Student: How does a minibinder grip a site on a virion structural protein that is mostly loops, with small hydrophobic groups scattered among polar side chains and exposed backbone?

The target sequence is MPQSEANKDGISILSAQAVTTSGTSAQSAAFGTQTRMVRLCATQAVYFRVGQNPTAINTDTLLPANTVERVAVKPGWRVAALQVSAGGSLSIAECE

The starting binder is SSEDMQKLKKFLIEGIKEGTKREKKILRKFIKEIKKFLEKGDLKGAKEFVQENHHKLPQRHMHLIVLVQELNEGEIEEALKILDELEEALDEYS

Predicted complex (target, then binder):
Amino acid sequence: MPQSEANKDGISILSAQAVTTSGTSAQSAAFGTQTRMVRLCATQAVYFRVGQNPTAINTDTLLPANTVERVAVKPGWRVAALQVSAGGSLSIAECE
Amino acid sequence: SSEDMQKLKKFLIEGIKEGTKREKKILRKFIKEIKKFLEKGDLKGAKEFVQENHHKLPQRHMHLIVLVQELNEGEIEEALKILDELEEALDEYS
Repeated sequence: MPQSEANKDGISILSAQAVTTSGTSAQSAAFGTQTRMVRLCATQAVYFRVGQNPTAINTDTLLPANTVERVAVKPGWRVAALQVSAGGSLSIAECE
Repeated sequence: SSEDMQKLKKFLIEGIKEGTKREKKILRKFIKEIKKFLEKGDLKGAKEFVQENHHKLPQRHMHLIVLVQELNEGEIEEALKILDELEEALDEYS
């Protein structure tokens, strides 16, 4: 395995994704094989959940806009997000 | 928008009906603090208060944070009316 990517600290960003959020639950792509935590931040408030094939609903955890949340995950999981009142973008940093 | 604010109010009222007494007490304290800022016209102060304190609010009532985050200067009076209605609901379902 190439040394540069594999040797990064667990607080280093391994990969990044963005999910457009709307009134319908949207999923990220599956997290990479080394991903154990994701750092989430959304431009508009979202409901979210993580798992292998998640669908977000309005009783899931609410992440307020412009708030960073760190969530433990497993490799191959995804995050799903659903708007609270307005659509926006969920930024996802995959971390070890 | 006024439509978004009414939707947030609906979720908050439903949360009040289903919440515990402890959760209602915390919600009431948040509403009082937010009202203090808004009655002075201090929207920035209200937004800073919710940003710094959202973690103390029960998940069931988190829509209050969104209400304040999305509030514009021209909507302060409508927000105060909504906060009054929430206090009335807290009294009714206590």

Tutor: It has to cover the hydrophobic groups while replacing the hydrogen bonds that the polar ones make with water. The starting design relies largely on its fourth helix, which lies against the target's Tyr47 and Leu62, both in strands, and Pro64, in a loop. All structures and outcomes here are computed predictions, untested by experiment.

Student: The first mutant changes leucine 8 to isoleucine and valine 66 to alanine. Leu8, in helix 1, grazes the target's Val84, while Val66, in helix 4, rests against its Ala45, Leu62 and Val84. What happens?

Tutor: Predicted binding is much weaker, with no reliable docked arrangement. Alanine may leave a hydrophobic gap, but the two mutations cannot be judged separately.

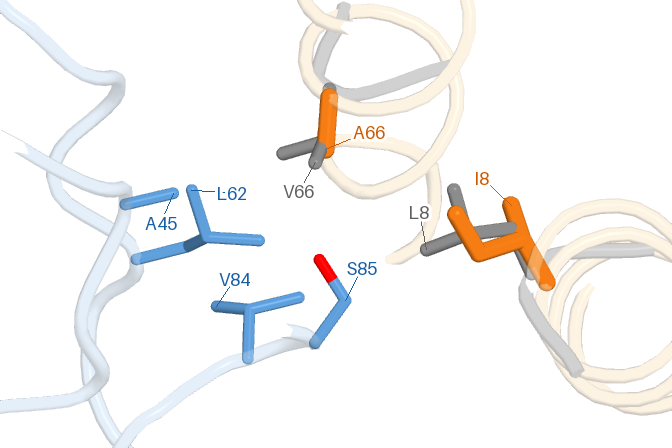
Leucine 8 to isoleucine and valine 66 to alanine, overlaid on the earlier pose near Ala45, Leu62, Val84 and Ser85, with old side chains gray, new ones orange and target residues blue. The close-ups each come from a single predicted structure, whose polar contacts are dashed; only those that persist from model to model count as bonds in the text.

Student: What about leucine 8 to tyrosine, from that same light touch on Val84?

Tutor: This is expected to enhance affinity greatly, and it becomes the current lead. Tyr8 packs against the target's Val84 and hydrogen bonds to its Ser85, while the binder's Lys7 gains a bond to the Val84 backbone. The longer ring probably spans a gap that leucine leaves open.

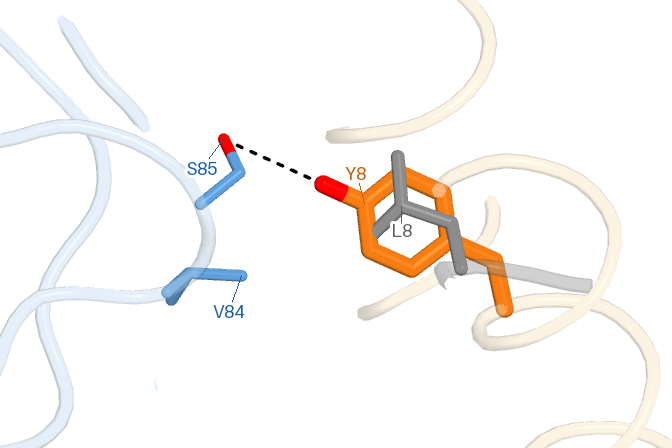
Leucine 8 to tyrosine, beside the target's Val84 and Ser85.

Student: And tyrosine 8 to aspartate, replacing the ring that meets Val84 and Ser85?

Tutor: Predicted binding is far weaker, and the binder's placement becomes uncertain. A short, charged side chain is probably a poor cover for valine. Tyr8 stays.

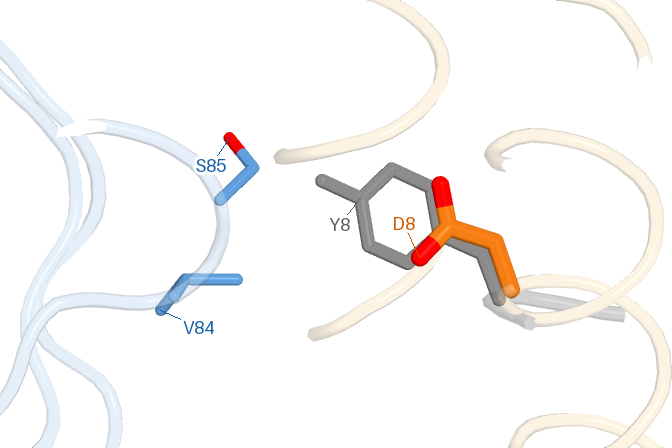
Tyrosine 8 to aspartate, overlaid on the earlier pose near the target's Val84 and Ser85.

Student: In helix 4, Gln69 hydrogen bonds to the backbone of the target's Ala65. What does glutamine 69 to glycine do?

Tutor: It is expected to reduce affinity sharply, and no convincing complex emerges. Glycine has no side chain to make that bond and may also loosen the helix.

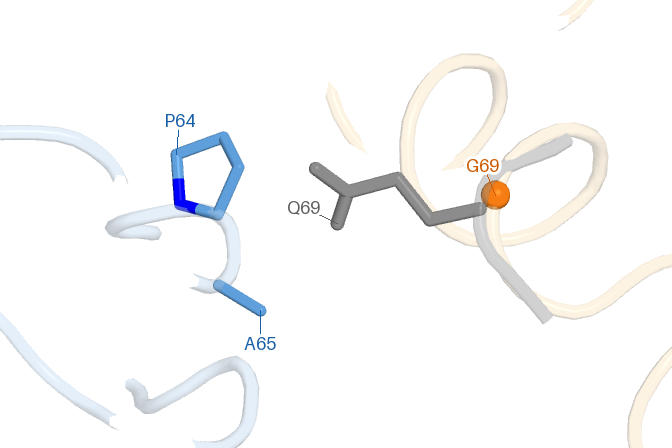
Glutamine 69 to glycine, near the target's Pro64 and Ala65.

Student: His63, in the same helix, hydrogen bonds to the target's Tyr47 and lies against both it and Leu62. How does histidine 63 to tryptophan fare?

Tutor: Predicted binding is much weaker, again without a dependable pose. The double ring may be too bulky for this spot.

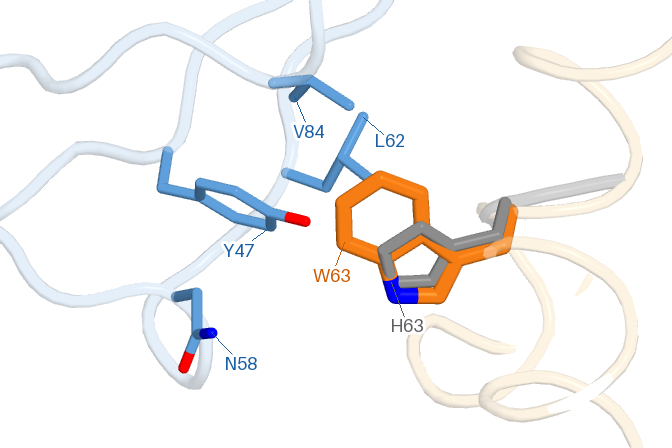
Histidine 63 to tryptophan, overlaid on the earlier pose near the target's Tyr47, Asn58, Leu62 and Val84.

Student: The binder's Asn72 sits in a loop and makes no lasting target contact. What about asparagine 72 to lysine?

Tutor: Predicted binding is stronger, so this is now the current lead. Lys72 makes no lasting contact either, which leaves the gain unexplained.

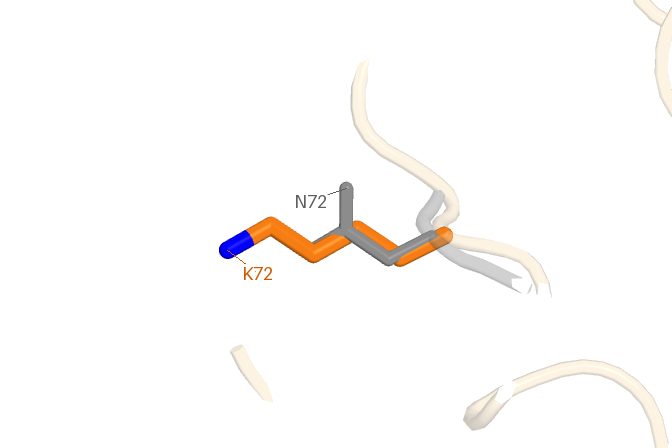
Asparagine 72 to lysine, with no target residue close enough to be drawn.

Student: Take glutamine 59 to glycine with methionine 62 to asparagine. Gln59, in a binder loop, touches the target's Thr61 and bonds to its Leu62 backbone. Met62, in helix 4, covers the target's Leu62 and Pro64.

Tutor: The pair is expected to reduce affinity greatly. Gly59 loses contact. Asn62 still touches both partners and bonds to the target's Leu62 backbone, and the binder's Phe11 settles against the target's Asn58. Losing glutamine, putting an amide on a hydrophobic patch, or both could be responsible.

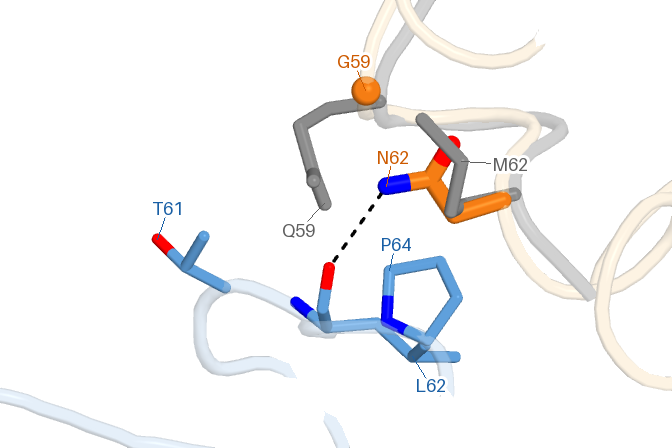
Glutamine 59 to glycine and methionine 62 to asparagine, near the target's Thr61, Leu62 and Pro64.

Student: Next is phenylalanine 11 to tyrosine with methionine 62 to glutamate. In the current lead, Phe11 of helix 1 only brushes the target's Tyr47 and Asn58, and Met62 covers its Leu62 and Pro64.

Tutor: Predicted binding is far weaker. Both new residues keep the old contacts, and the binder's Val66 reaches Pro64, but Tyr8 loses its bond to Ser85, and Gln59 loses its Thr61 contact and backbone bond. A charge on the hydrophobic patch is a plausible cause, though neither mutation is isolated.

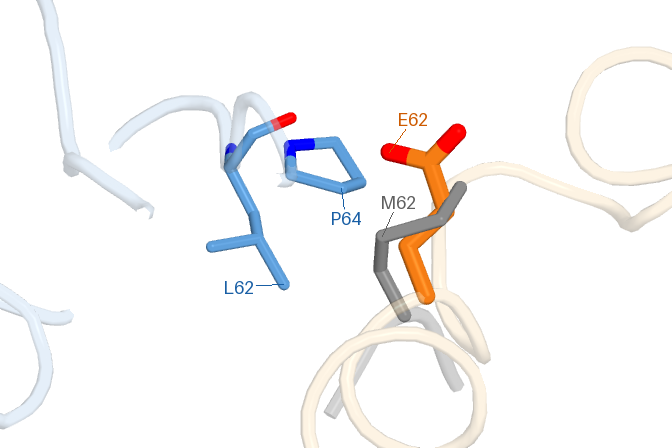
Methionine 62 to glutamate, against the target's Leu62 and Pro64.

Student: What about glutamine 59 to arginine alone, where glutamine meets the target's Thr61 and Leu62 backbone?

Tutor: A large reduction in affinity is expected. Arg59 forms a salt bridge with the target's Glu69 but gives up both original contacts. An ion pair, which must compete with water, apparently cannot make up for them.

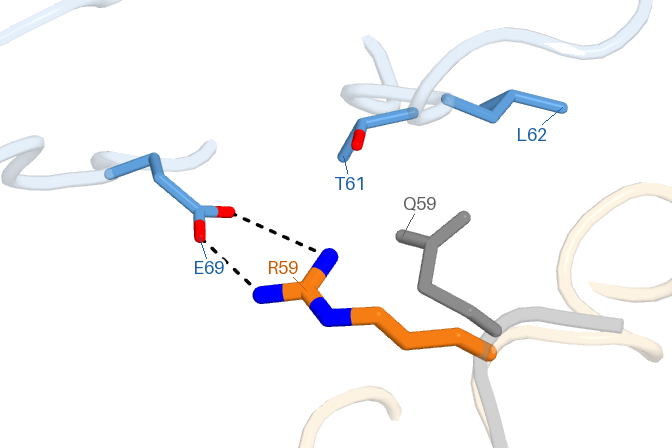
Glutamine 59 to arginine, with the target's Thr61, Leu62 and Glu69.

Student: Helix 1 now takes aspartate 4 to asparagine and phenylalanine 11 to arginine. Asp4 skims the target's Ser85, and Phe11 skims its Tyr47 and Asn58.

Tutor: Together they are expected to enhance affinity, and both enter the current lead. Asn4 still only skims Ser85, while Arg11 hydrogen bonds to the Asn58 backbone. The bonds from Lys7 to Val84 and Tyr8 to Ser85 disappear, so neither seems essential. Arginine's new bond may explain the gain, but this pair alone cannot show that.

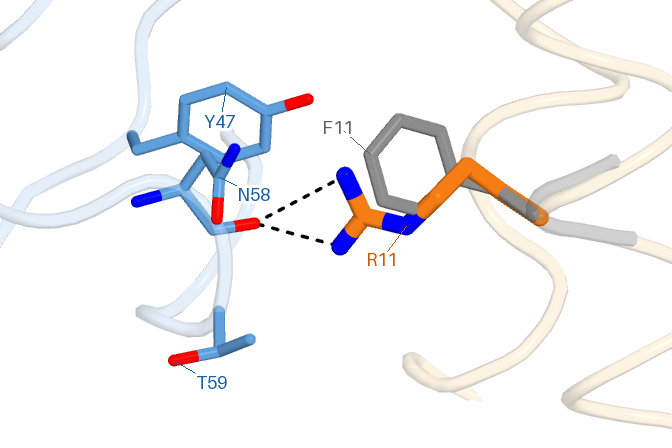
Phenylalanine 11 to arginine, near the target's Tyr47, Asn58 and Thr59.

Student: Then what does arginine 11 to alanine do, given that bond to the Asn58 backbone?

Tutor: Predicted binding is weaker. Ala11 makes no stable contact, and although the Lys7 and Tyr8 bonds return, they do not appear to compensate. This suggests that arginine itself contributes.

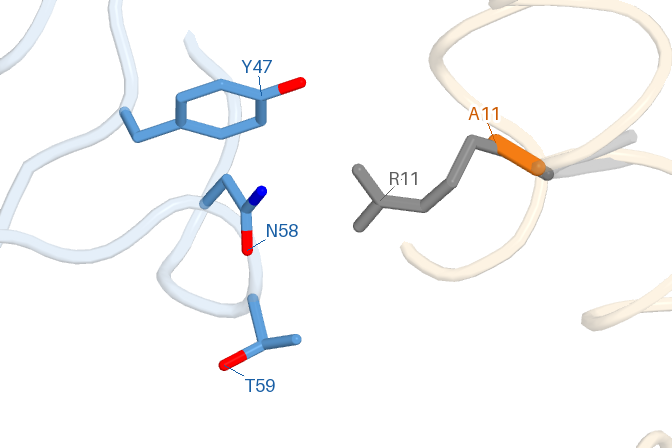
Arginine 11 to alanine, near the target's Tyr47, Asn58 and Thr59.

Student: And arginine 11 to glutamine, another hydrogen bond donor facing Asn58?

Tutor: That is also expected to reduce affinity. Gln11 has no steady hold on the target. Being polar seems insufficient without arginine's length or charge.

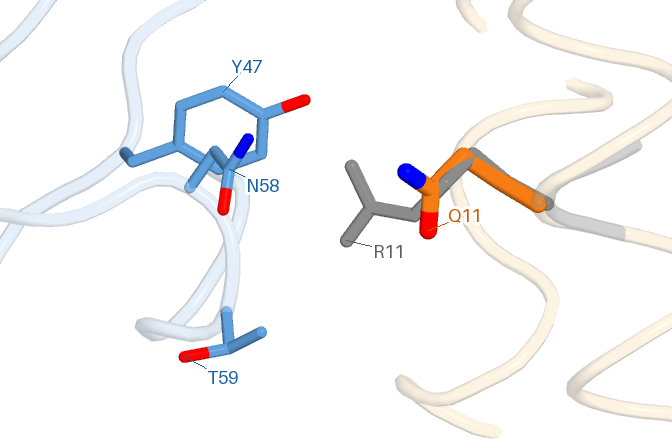
Arginine 11 to glutamine, near the target's Tyr47, Asn58 and Thr59.

Student: How about histidine 63 to tyrosine, where histidine bonds to the target's Tyr47 and packs against it and Leu62?

Tutor: Predicted binding is weaker. Tyr63 keeps all those interactions and the binder's Val66 adds one with Pro64, so the contacts do not explain the loss. Together with tryptophan, it suggests that the smaller ring fits best.

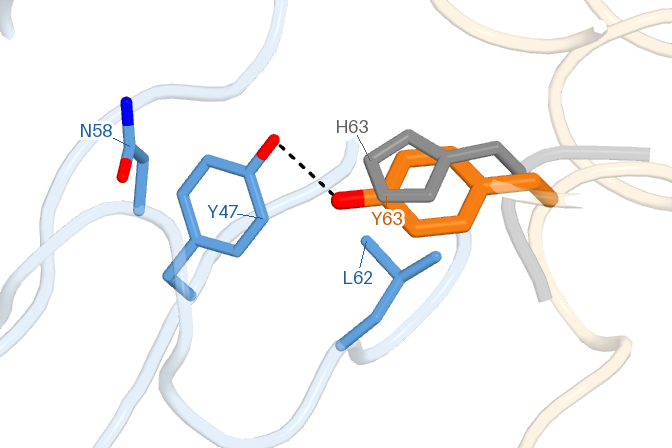
Histidine 63 to tyrosine, with the target's Tyr47, Asn58 and Leu62.

Student: What about methionine 62 to leucine, over the target's Leu62 and Pro64?

Tutor: Predicted binding is essentially unchanged, and the current lead keeps methionine. Leucine covers the same two residues, so a hydrophobic side chain of similar size seems to suffice.

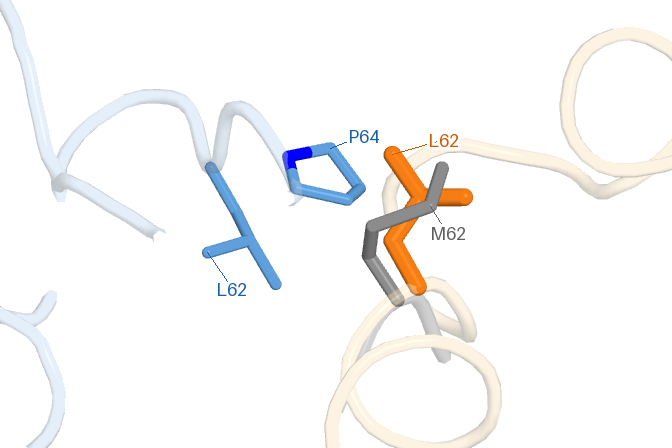
Methionine 62 to leucine, against the target's Leu62 and Pro64.

Student: In the current lead, Gln59 packs against the target's Thr61 and Leu62 and bonds to the latter's backbone. What comes of glutamine 59 to methionine?

Tutor: Affinity is expected to be reduced. Met59 retains only the Thr61 contact. It resembles glutamine in length but lacks the amide, and every replacement tried here loses the backbone bond from this position, which suggests that the bond matters.

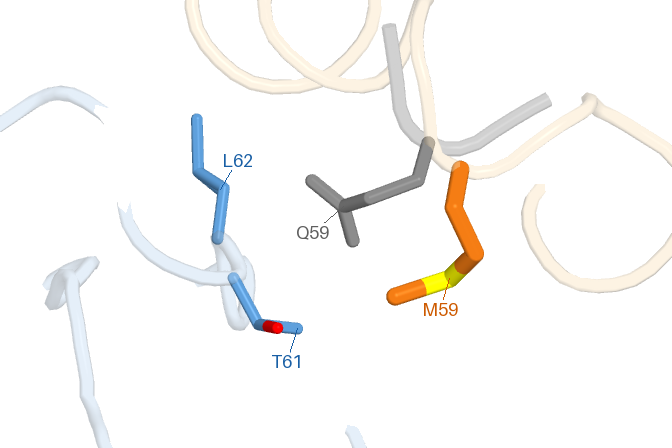
Glutamine 59 to methionine, beside the target's Thr61 and Leu62.

Student: Consider arginine 11 to phenylalanine with isoleucine 65 to valine. Arg11 bonds to the target's Asn58 backbone, and Ile65, in helix 4, leans on its Pro64.

Tutor: Predicted binding is weaker. Phe11 only grazes Tyr47 and Asn58, Val65 still meets Pro64, and Lys7 regains its bond to the Val84 backbone. Losing arginine's bond would fit the other results at position 11, though the smaller valine may contribute.

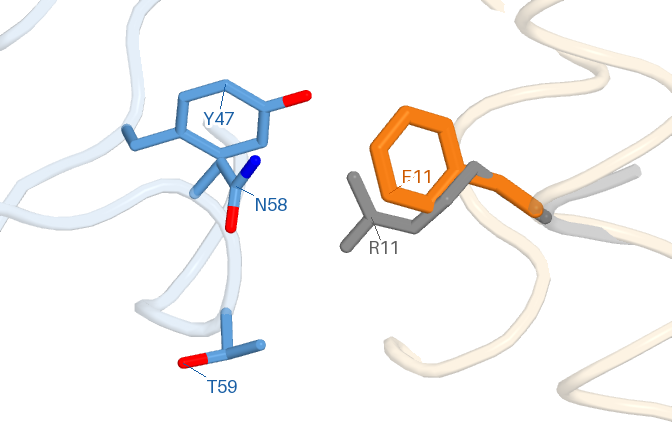
Arginine 11 to phenylalanine, near the target's Tyr47, Asn58 and Thr59.

Student: Which design comes out best overall?

Tutor: The one carrying aspartate 4 to asparagine, leucine 8 to tyrosine, phenylalanine 11 to arginine and asparagine 72 to lysine. Its predicted binding is much stronger than the starting design's, and its interface is modelled with confidence.

Its sequence is SSENMQKYKKRLIEGIKEGTKREKKILRKFIKEIKKFLEKGDLKGAKEFVQENHHKLPQRHMHLIVLVQELKEGEIEEALKILDELEEALDEYS

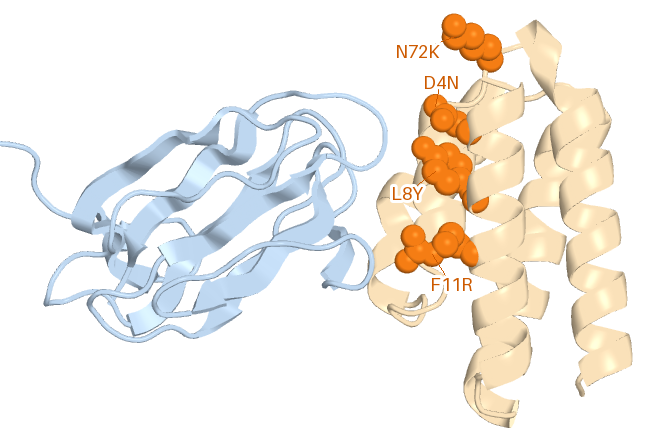
The whole final complex, with the target pale blue, the binder pale orange and side chains that differ from the start as orange spheres.

Student: So what does this target want from a binder?

Tutor: The predictions favor a hydrophobic center: methionine or leucine at binder position 62 over the target's Leu62 and Pro64, flanked by the binder's Ile65 and Val66. They favor compact histidine at 63 against the target's Tyr47, and tyrosine at 8 against its Val84.

Around that center, they favor side chains that hydrogen bond to the target's backbone: Arg11 to Asn58, Gln59 to Leu62 and Gln69 to Ala65. The binder's Gln51, His54 and Glu70 also meet the target's Asn66, Thr67 and Ser85, respectively, but their importance is untested. Lys72 is favored for no evident reason.

The predictions argue against larger rings at 63, aspartate at 8, and giving up those backbone bonds, even for a salt bridge. Polar residues at 62 and alanine at 66 also look unfavorable, though they appear only alongside other mutations.